Substitutions in a nanobody against ribosomal protein uL29

The target was large ribosomal subunit protein uL29 from Katanobacteria.

Target sequence: MAKQKERLAELREKTADELQIQVAETTKDFLKRSVDRHFSDSVKSHVLRDMRKDRARMLTIRSEKLKDNN

Starting nanobody binder, numbered sequentially along the chain: QVQLQESGGGLVMTGGSLRLSCAVSGRTVEELSIAWFRQAPGKEREFVSGMLGYLDTTYSADSVKDRFTISRDKTKNTVYLQMNSLKPEDTAVYYCAADPEIPLFVSRRESQYDYWGQGTQVTVSS

Folding the sequences together gives this model.
Amino acid sequence: MAKQKERLAELREKTADELQIQVAETTKDFLKRSVDRHFSDSVKSHVLRDMRKDRARMLTIRSEKLKDNN
Amino acid sequence: QVQLQESGGGLVMTGGSLRLSCAVSGRTVEELSIAWFRQAPGKEREFVSGMLGYLDTTYSADSVKDRFTISRDKTKNTVYLQMNSLKPEDTAVYYCAADPEIPLFVSRRESQYDYWGQGTQVTVSS
């Protein structure tokens, strides 16, 4: 709980451009893990779920930053 | 349960190179987010470089990103920090740290890392 709040705070410190780069990296990582899950015990379903949530959070924070860009 | 042991520190001349090792036990390096931090005398511990365990994606602090390279050897379950073009300002105790909850980005905050090594001293002389 506290660790997740700090993680969200760290995401909010990133610029919109940094968040876009991170979303792209997370998307690539997610796709690779999704394919590999059929062949590897090291890819767990909760990791894929958490990645989806974190990507959504990054996009939301980025959108907020673009609105504040006066 | 994760255990981390740093090694490879020492005394080196300005402009020299050094490779630090972080031996990992209890979990595989692919299951962890691993980062190097350092603490110079009289300063707070700061992020140096880190990597995600699944992809070989790495991130480094701006002050070191053209000089330091983080890597790993899955066979030895070990993470490395190759430090080139060393400067006196790089003098510090270097720590490796691990987060077993694999984050989707390399955190620069020490509070996000649950496991820590004992540290290895790097001293860069003029």
């Amino acid at each position: 709980m506290a660790k997740q709040k700090e993680r969200l705070a760290e995401l909010r410190e990133k610029t919109a451009d940094e968040l876009q780069i991170q979303v792209a990296e997370t998307t690539k990582d997610f796709l690779k893990r999704s394919v590999d899950r059929h062949f590897s015990d090291s890819v767990k379903s909760h990791v894929l779920r958490d990645m989806r949530k974190d990507r959504a959070r990054m996009l939301t924070i980025r959108s907020e930053k673009l609105k504040d860009n006066n | 349960q994760v255990q981390l042991q740093e090694s490879g520190g020492g005394l080196v001349m300005t402009g020299g190179s050094l490779r630090l090792s972080c031996a990992v036990s209890g979990r595989t390096v692919e299951e962890l987010s691993i980062a190097w931090f350092r603490q110079a005398p009289g300063k707070e511990r700061e992020f140096v470089s880190g990597m995600l365990g699944y992809l070989d994606t790495t991130y480094s602090a701006d002050s070191v990103k053209d000089r330091f390279t983080i890597s790993r050897d899955k066979t030895k379950n070990t993470v490395y920090l190759q430090m080139n073009s060393l400067k006196p300002e790089d003098t510090a105790v270097y720590y490796c740290a691990a987060d077993p909850e694999i984050p989707l980005f390399v955190s620069r905050r020490e509070s996000q890392y649950d496991y820590w090594g004992q540290g290895t001293q790097v001293t860069v002389s003029s």

However plausible they seem, all structures and binding effects here were computed, not measured.

Candidate 1. With Ser107 to Arg in the binder's CDR3, the modelled complex seemed more loosely bound. Ser107 had hydrogen-bonded to target Glu10, whereas the variant had no reliable placement on the target. Arginine can pair with glutamate, but its long side chain may not have suited a contact made at serine's short reach.

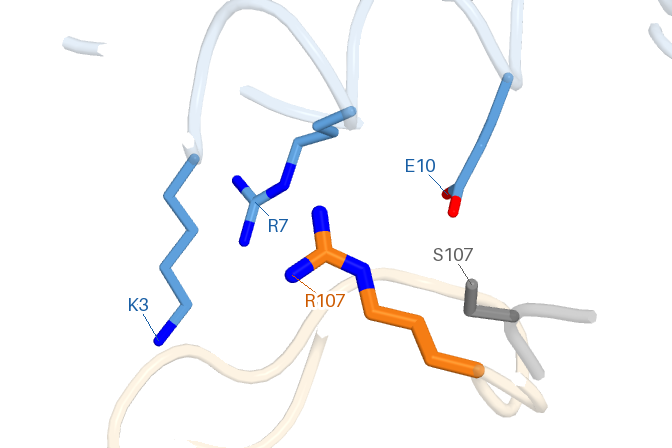
Ser107 to Arg near target Lys3, Arg7 and Glu10, with the old side chain gray, the new one orange and target residues blue. Only one of the repeated predictions is pictured each time, with dashes for its possible hydrogen bonds; some don't hold up in repeat predictions, and the text doesn't count them.

Candidate 2. Introducing Leu55 to Glu into CDR2 lowered the binder's predicted affinity. Leu55 had rested against target Asp29 and Lys32, and the variant's position was uncertain. Trading a hydrophobic side chain for a carboxylate near Asp29 plausibly cost packing and added repulsion.

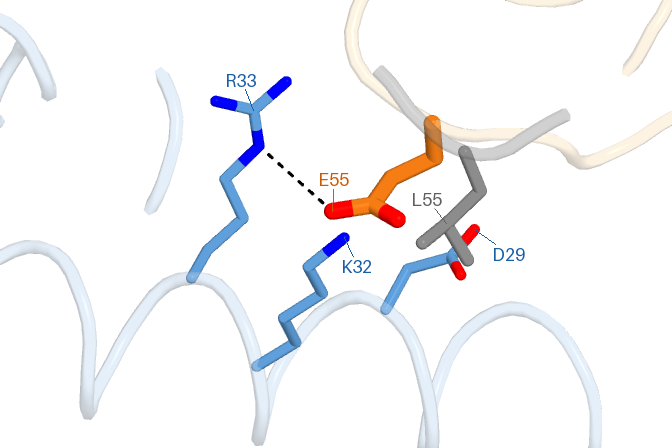
Leu55 to Glu, with target Asp29, Lys32 and Arg33.

Candidate 3. For Ser107 to His, binding was expected to decrease relative to the running best, still the starting design. No dependable arrangement emerged to replace the one with serine bonded to target Glu10. Histidine can donate a hydrogen bond, but its ring may have been too bulky here.

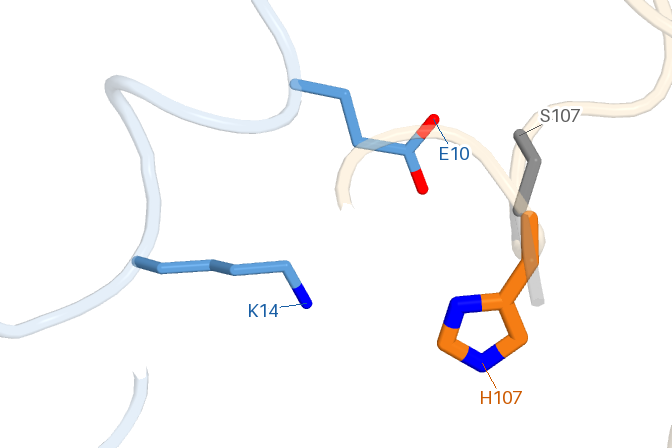
Ser107 to His, laid onto the earlier design's pose, with target Glu10 and Lys14.

Candidate 4. Put simply, Ser107 to Glu made the binder stick less tightly in the prediction. It replaced the hydroxyl bonded to target Glu10 with a longer, acidic group, and the docking became uncertain. With both charges now disfavored, size and hydrogen-bond geometry seemed a better explanation than charge alone.

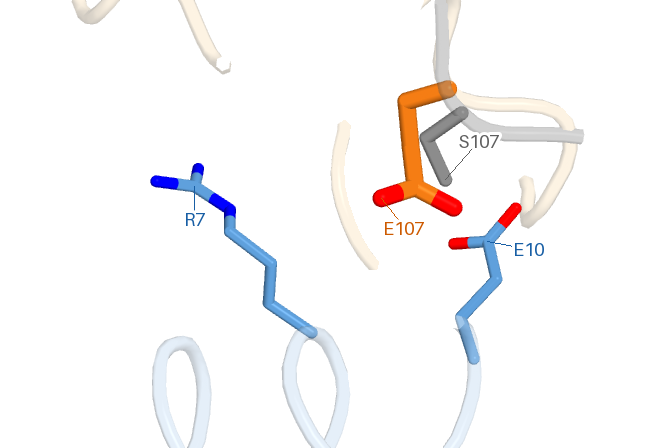
Ser107 to Glu, laid onto the earlier design's pose, with target Arg7 and Glu10.

Candidate 5. With Ser107 to Glu and Arg109 to His, the binder was expected to bind less tightly. In CDR3, Arg109 had hydrogen-bonded to the backbone of target Glu6, packed against Glu10 and formed a salt bridge with Glu13. Shorter and mostly neutral, histidine seemed ill-suited to that acidic stretch. However, the variant could not be placed reliably, and Glu107 had already been unfavorable alone, so the effect of His109 remained unknown.

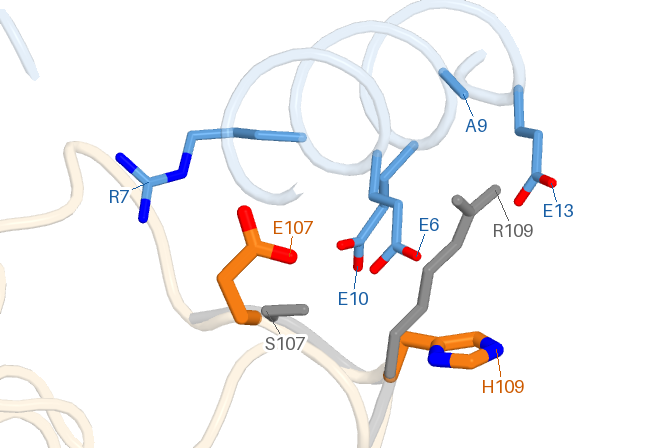
Arg109 to His and Ser107 to Glu, laid onto the earlier design's pose, with target Glu6, Arg7, Ala9, Glu10 and Glu13.

Candidate 6. With Ser107 to Asn, the predicted complex seemed more loosely bound. Even this modest, neutral amide left the binding arrangement unresolved. Polarity alone was apparently not enough to reproduce serine's hydrogen bond to target Glu10.

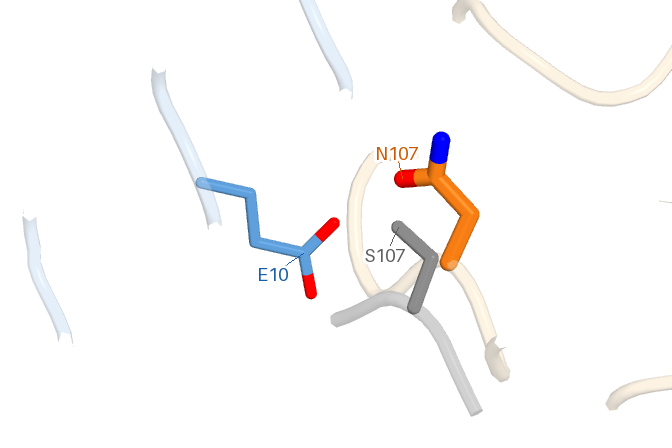
Ser107 to Asn, with target Glu10.

Candidate 7. Introducing Leu55 to Ile and Arg109 to Gly lowered the computed affinity. Isoleucine changed the shape of the side chain that had lain against target Asp29 and Lys32, while glycine removed the one reaching Glu6, Glu10 and Glu13. No trustworthy pose resulted, and neither substitution could be blamed individually.

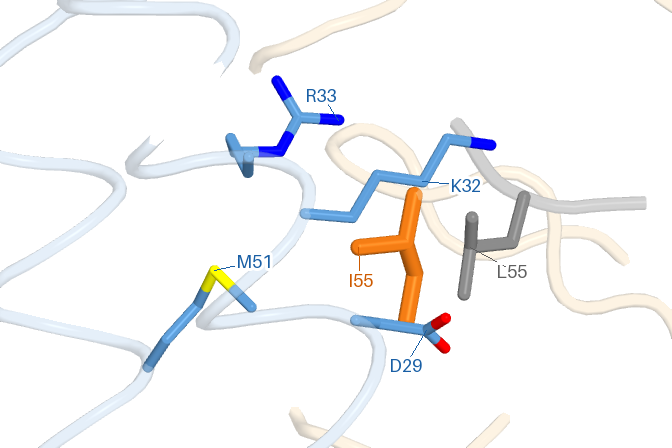
Leu55 to Ile, with target Asp29, Lys32, Arg33 and Met51.

Candidate 8. For Asp56 to Thr in CDR2, binding was expected to increase greatly relative to the running best. Asp56 had made no lasting target contact, whereas Thr56 hydrogen-bonded to target Asp29 through both backbone and side chain. Elsewhere, binder Tyr54 gained packing against target Phe39, Leu55 against Phe30, and the backbone of Leu104 bonded to Thr26. Replacing a negative charge with a hydroxyl probably let the loop settle beside Asp29. Thr56 was carried forward in the new running best.

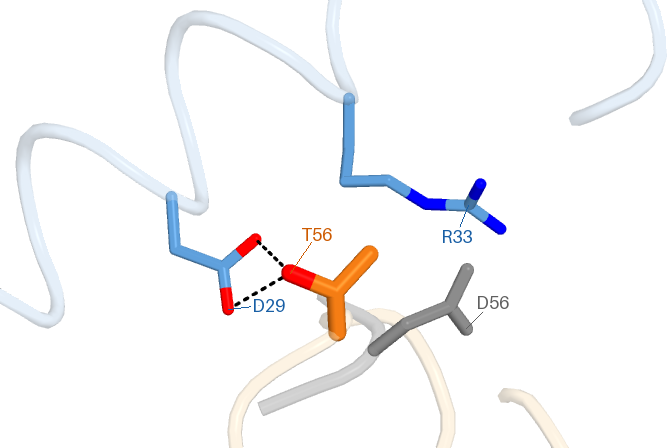
Asp56 to Thr, with the old binder laid onto the new pose and target Asp29 and Arg33 drawn.

Candidate 9. Leu55 to Pro with Ser107 to Ala was predicted to make the binder stick far less tightly. In the running best, Leu55 lay against target Asp29 and Phe30, and Ser107 still bonded to Glu10. The variant found no convincing placement. Proline restricts the backbone and alanine lacks a hydroxyl, so either could have contributed.

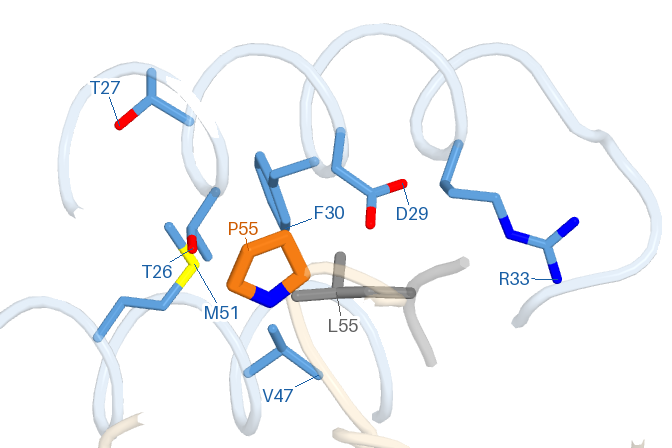
Leu55 to Pro, laid onto the earlier design's pose, with target Thr26, Thr27, Asp29, Phe30, Arg33, Val47 and Met51.

Candidate 10. With Leu55 to Tyr, the binder was expected to bind much less tightly. Leucine's packing on target Asp29 and Phe30 gave way to an uncertain pose. Together with the glutamate result, this suggested a preference for a nonpolar side chain of about leucine's size.

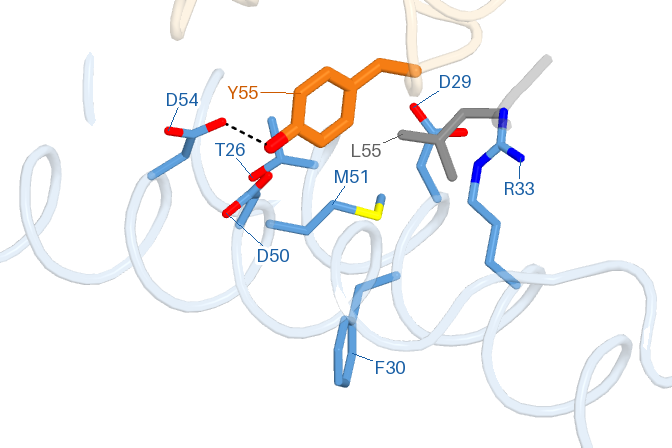
Leu55 to Tyr, with target Thr26, Asp29, Phe30, Arg33, Asp50, Met51 and Asp54.

Candidate 11. With Gln112 to Arg in CDR3, the modelled complex seemed more loosely bound. Gln112 had hydrogen-bonded to the backbone of target Lys3 and packed against Arg7. Arg112 instead brought a positive charge close to Lys3, so repulsion and the lost contacts were likely causes.

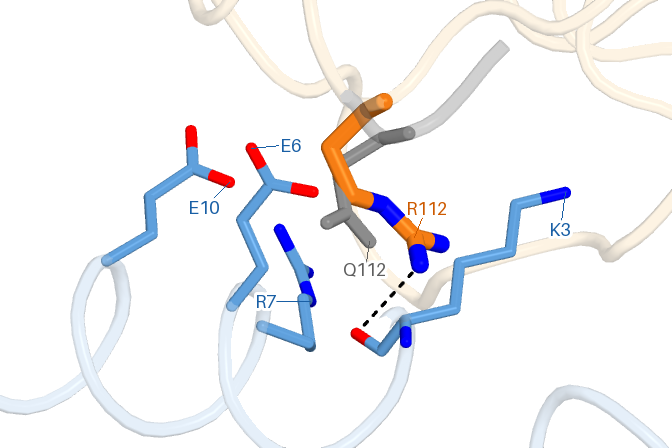
Gln112 to Arg, with target Lys3, Glu6, Arg7 and Glu10.

Candidate 12. Introducing Tyr54 to Ile in CDR2 and Pro103 to Ala in CDR3 lowered the predicted affinity. Ile54 kept the backbone hydrogen bond to target Arg33 and the packing on Phe39 and Val47, but exchanged Val43 for Met51. Pro103 had packed against target Arg7, while Ala103 only grazed Arg7 and Asp54. Binder Leu55 gained target Thr26 and Met51, Leu104 switched its backbone bond from Thr26 to Gln22, and Arg109 left Ala9. Thinner packing at binder position 103 may have mattered, but the substitutions were not separated.

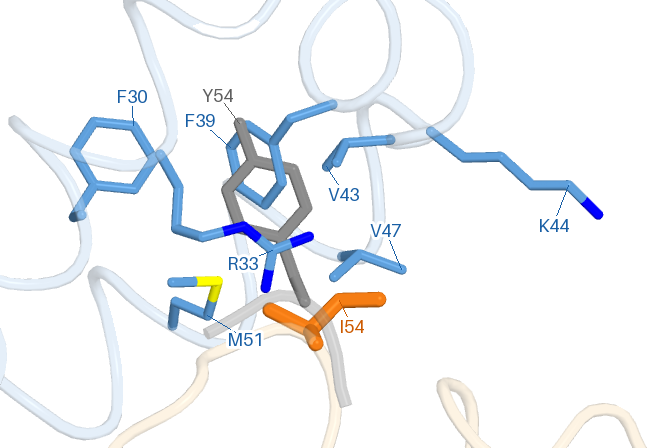
Tyr54 to Ile, with target Phe30, Arg33, Phe39, Val43, Lys44, Val47 and Met51.

Candidate 13. For Glu31 to Phe in CDR1, binding was expected to decrease relative to the running best. Neither side chain touched the target consistently. Binder Leu55 gained packing on target Met51, and Leu104 lost its backbone bond to Thr26, but these indirect shifts did not clearly explain the result.

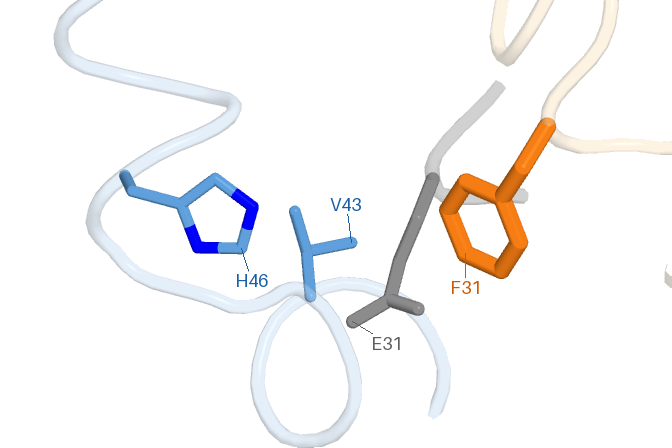
Glu31 to Phe, with target Val43 and His46.

Candidate 14. Arg108 to Ala in CDR3 made the binder stick far less tightly in the prediction, and its placement became unreliable. Arg108 had bonded to target Glu10 through its backbone, which alanine also has, so that contact did not explain the loss. The side chain may have supported the loop's shape.

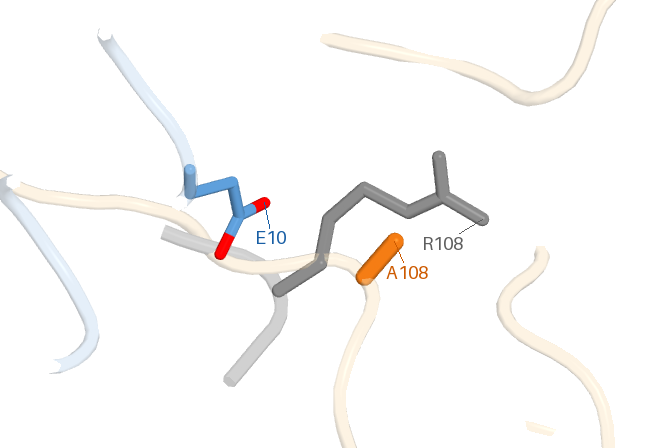
Arg108 to Ala, with target Glu10.

Candidate 15. With Ser107 to Ala alone, the binder was expected to bind much less tightly. Removing just the hydroxyl that bonded to target Glu10 left no well-defined pose, and could by itself have accounted for candidate 9. Since larger polar residues had also fared worse, this position appeared to need both small size and a hydrogen-bond donor.

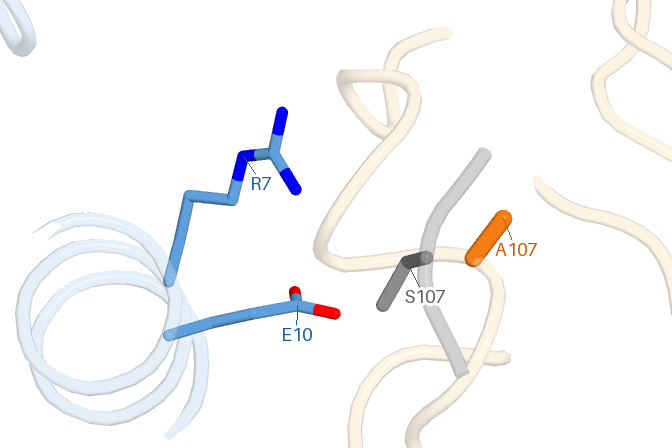
Ser107 to Ala, laid onto the earlier design's pose, with target Arg7 and Glu10.

Candidate 16. With Tyr54 to Val and Leu55 to Arg, the computed complex seemed far more loosely bound. Tyr54 had covered target Phe39, Val43 and Val47 and bonded through its backbone to Arg33, while Leu55 had lain against Asp29 and Phe30. The variant's docking was unresolved. Shrinking one side chain and charging the other plausibly disrupted this largely hydrophobic contact, though their shares were unknown.

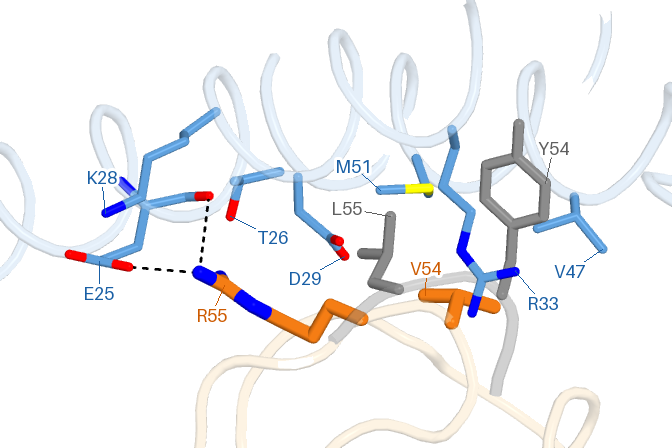
Tyr54 to Val and Leu55 to Arg, with target Glu25, Thr26, Lys28, Asp29, Arg33, Val47 and Met51.

Candidate 17. Introducing Pro103 to Leu raised the predicted affinity. Proline had packed against target Arg7, whereas leucine reached Asp50 and Met51. Binder Leu55 gained target Thr26, Tyr54 lost Phe39, and Leu104 traded backbone bonds to Thr26 and Asp54 for one to Gln22. Hydrophobic contact around Met51 may have outweighed the losses. Leu103 joined Thr56 in the running best.

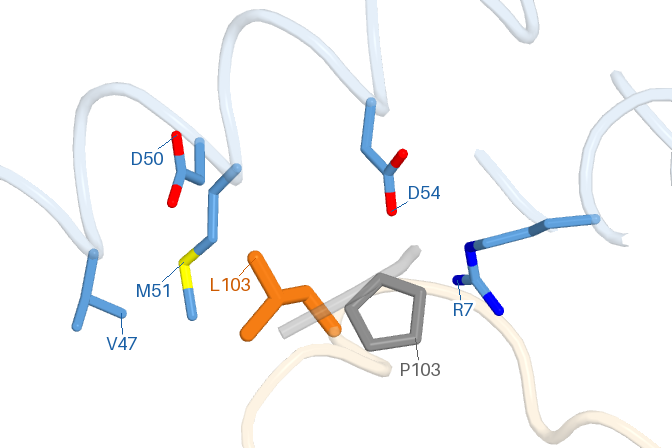
Pro103 to Leu, with target Arg7, Val47, Asp50, Met51 and Asp54.

Candidate 18. For Ile102 to Val and Leu103 to Val, both in CDR3, binding was expected to increase relative to the running best. Ile102 had only brushed target Arg7, but Val102 packed against Val47, Asp50 and Met51, while Val103 turned to Arg7 in place of Asp50 and Met51. Binder Leu55 gained target Met51, Leu104 gained packing on Thr26 and recovered its backbone bond to Asp54, and Tyr54 lost Val43. The smaller pair apparently let the loop cover both surfaces, though neither valine could be credited alone. Both were carried forward.

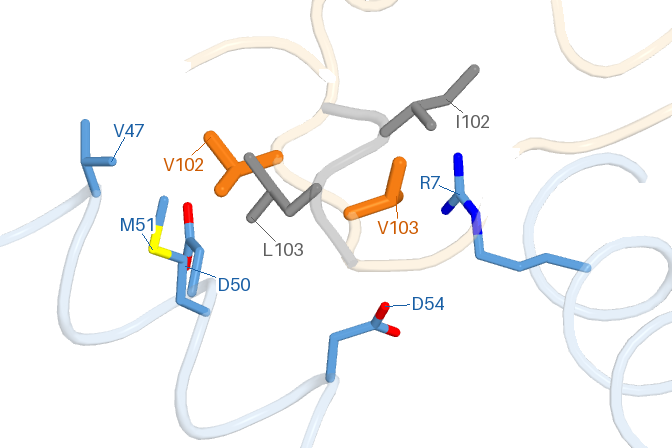
Leu103 to Val and Ile102 to Val, with target Arg7, Val47, Asp50, Met51 and Asp54.

Candidate 19. Leu55 to Glu with Asp99 to Glu in CDR3 was predicted to make the binder stick far less tightly. Leu55 had packed against target Thr26, Asp29, Phe30 and Met51, whereas Glu55 put a like charge beside Asp29. Glu99 kept aspartate's salt bridge to target Lys3 but lost the one to Arg7. Binder Thr56 lost its bonds to target Asp29, and Glu30 its salt bridge to Arg33. Binder Glu101 gained a salt bridge to target Arg57 but approached the like-charged Asp50, to which Val102 formed a backbone bond. Candidate 2 made Glu55 a likely contributor, but Glu99 was never tried alone.

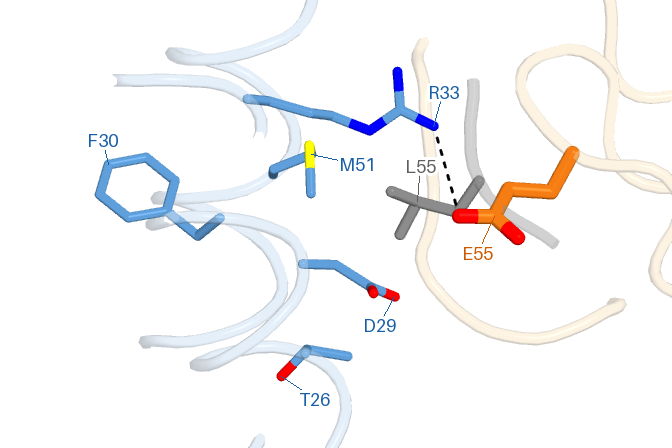
Leu55 to Glu, with target Thr26, Asp29, Phe30, Arg33 and Met51.

The best design overall was candidate 18, carrying Asp56 to Thr, Ile102 to Val and Pro103 to Val. Its modelled interface was well defined, and it was predicted to bind far more tightly than the starting design.

Final sequence: QVQLQESGGGLVMTGGSLRLSCAVSGRTVEELSIAWFRQAPGKEREFVSGMLGYLTTTYSADSVKDRFTISRDKTKNTVYLQMNSLKPEDTAVYYCAADPEVVLFVSRRESQYDYWGQGTQVTVSS

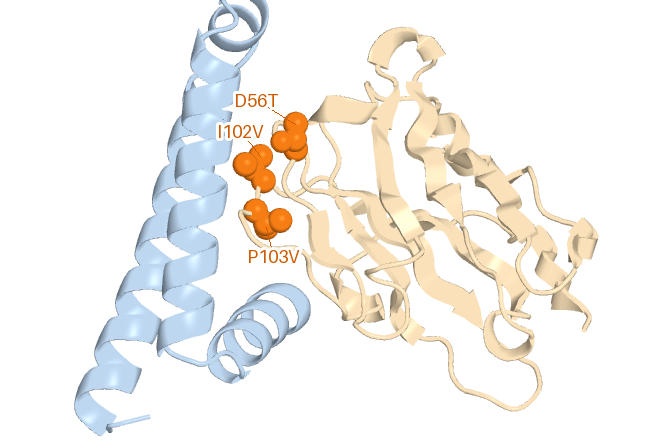
The whole final complex, with the target pale blue, the binder pale orange and side chains differing from the start as orange spheres.

The predictions favored hydrophobic cover around target Phe30, Val47 and Met51, supplied by binder Tyr54, Leu55, Val102 and Leu104. Leucine was preferred at position 55, and compact valines together at 102 and 103, the latter against target Arg7. Binder Leu104 also bonded through its backbone to target Gln22 and Asp54, while Phe105 lay across Arg7, Glu10, Leu11, Lys14 and Gln22, though neither was varied.

At the target's acidic residues, the predictions favored small hydroxyl side chains: binder Thr56 at Asp29, alongside the untested Thr57, and Ser107 at Glu10. They also favored keeping binder Arg108 and a neutral Gln112 beside target Lys3. The modelled salt bridges joined binder Arg109 to target Glu13, Asp99 to Lys3 and Arg7, Asp114 to Lys3, and Glu30 to Arg33, although their individual worth was not isolated.

The predictions argued against acidic residues at binder positions 55 and 56 near target Asp29, a positive charge at 112 near Lys3, a bulky aromatic at 55, and either enlarging Ser107 or removing its hydroxyl.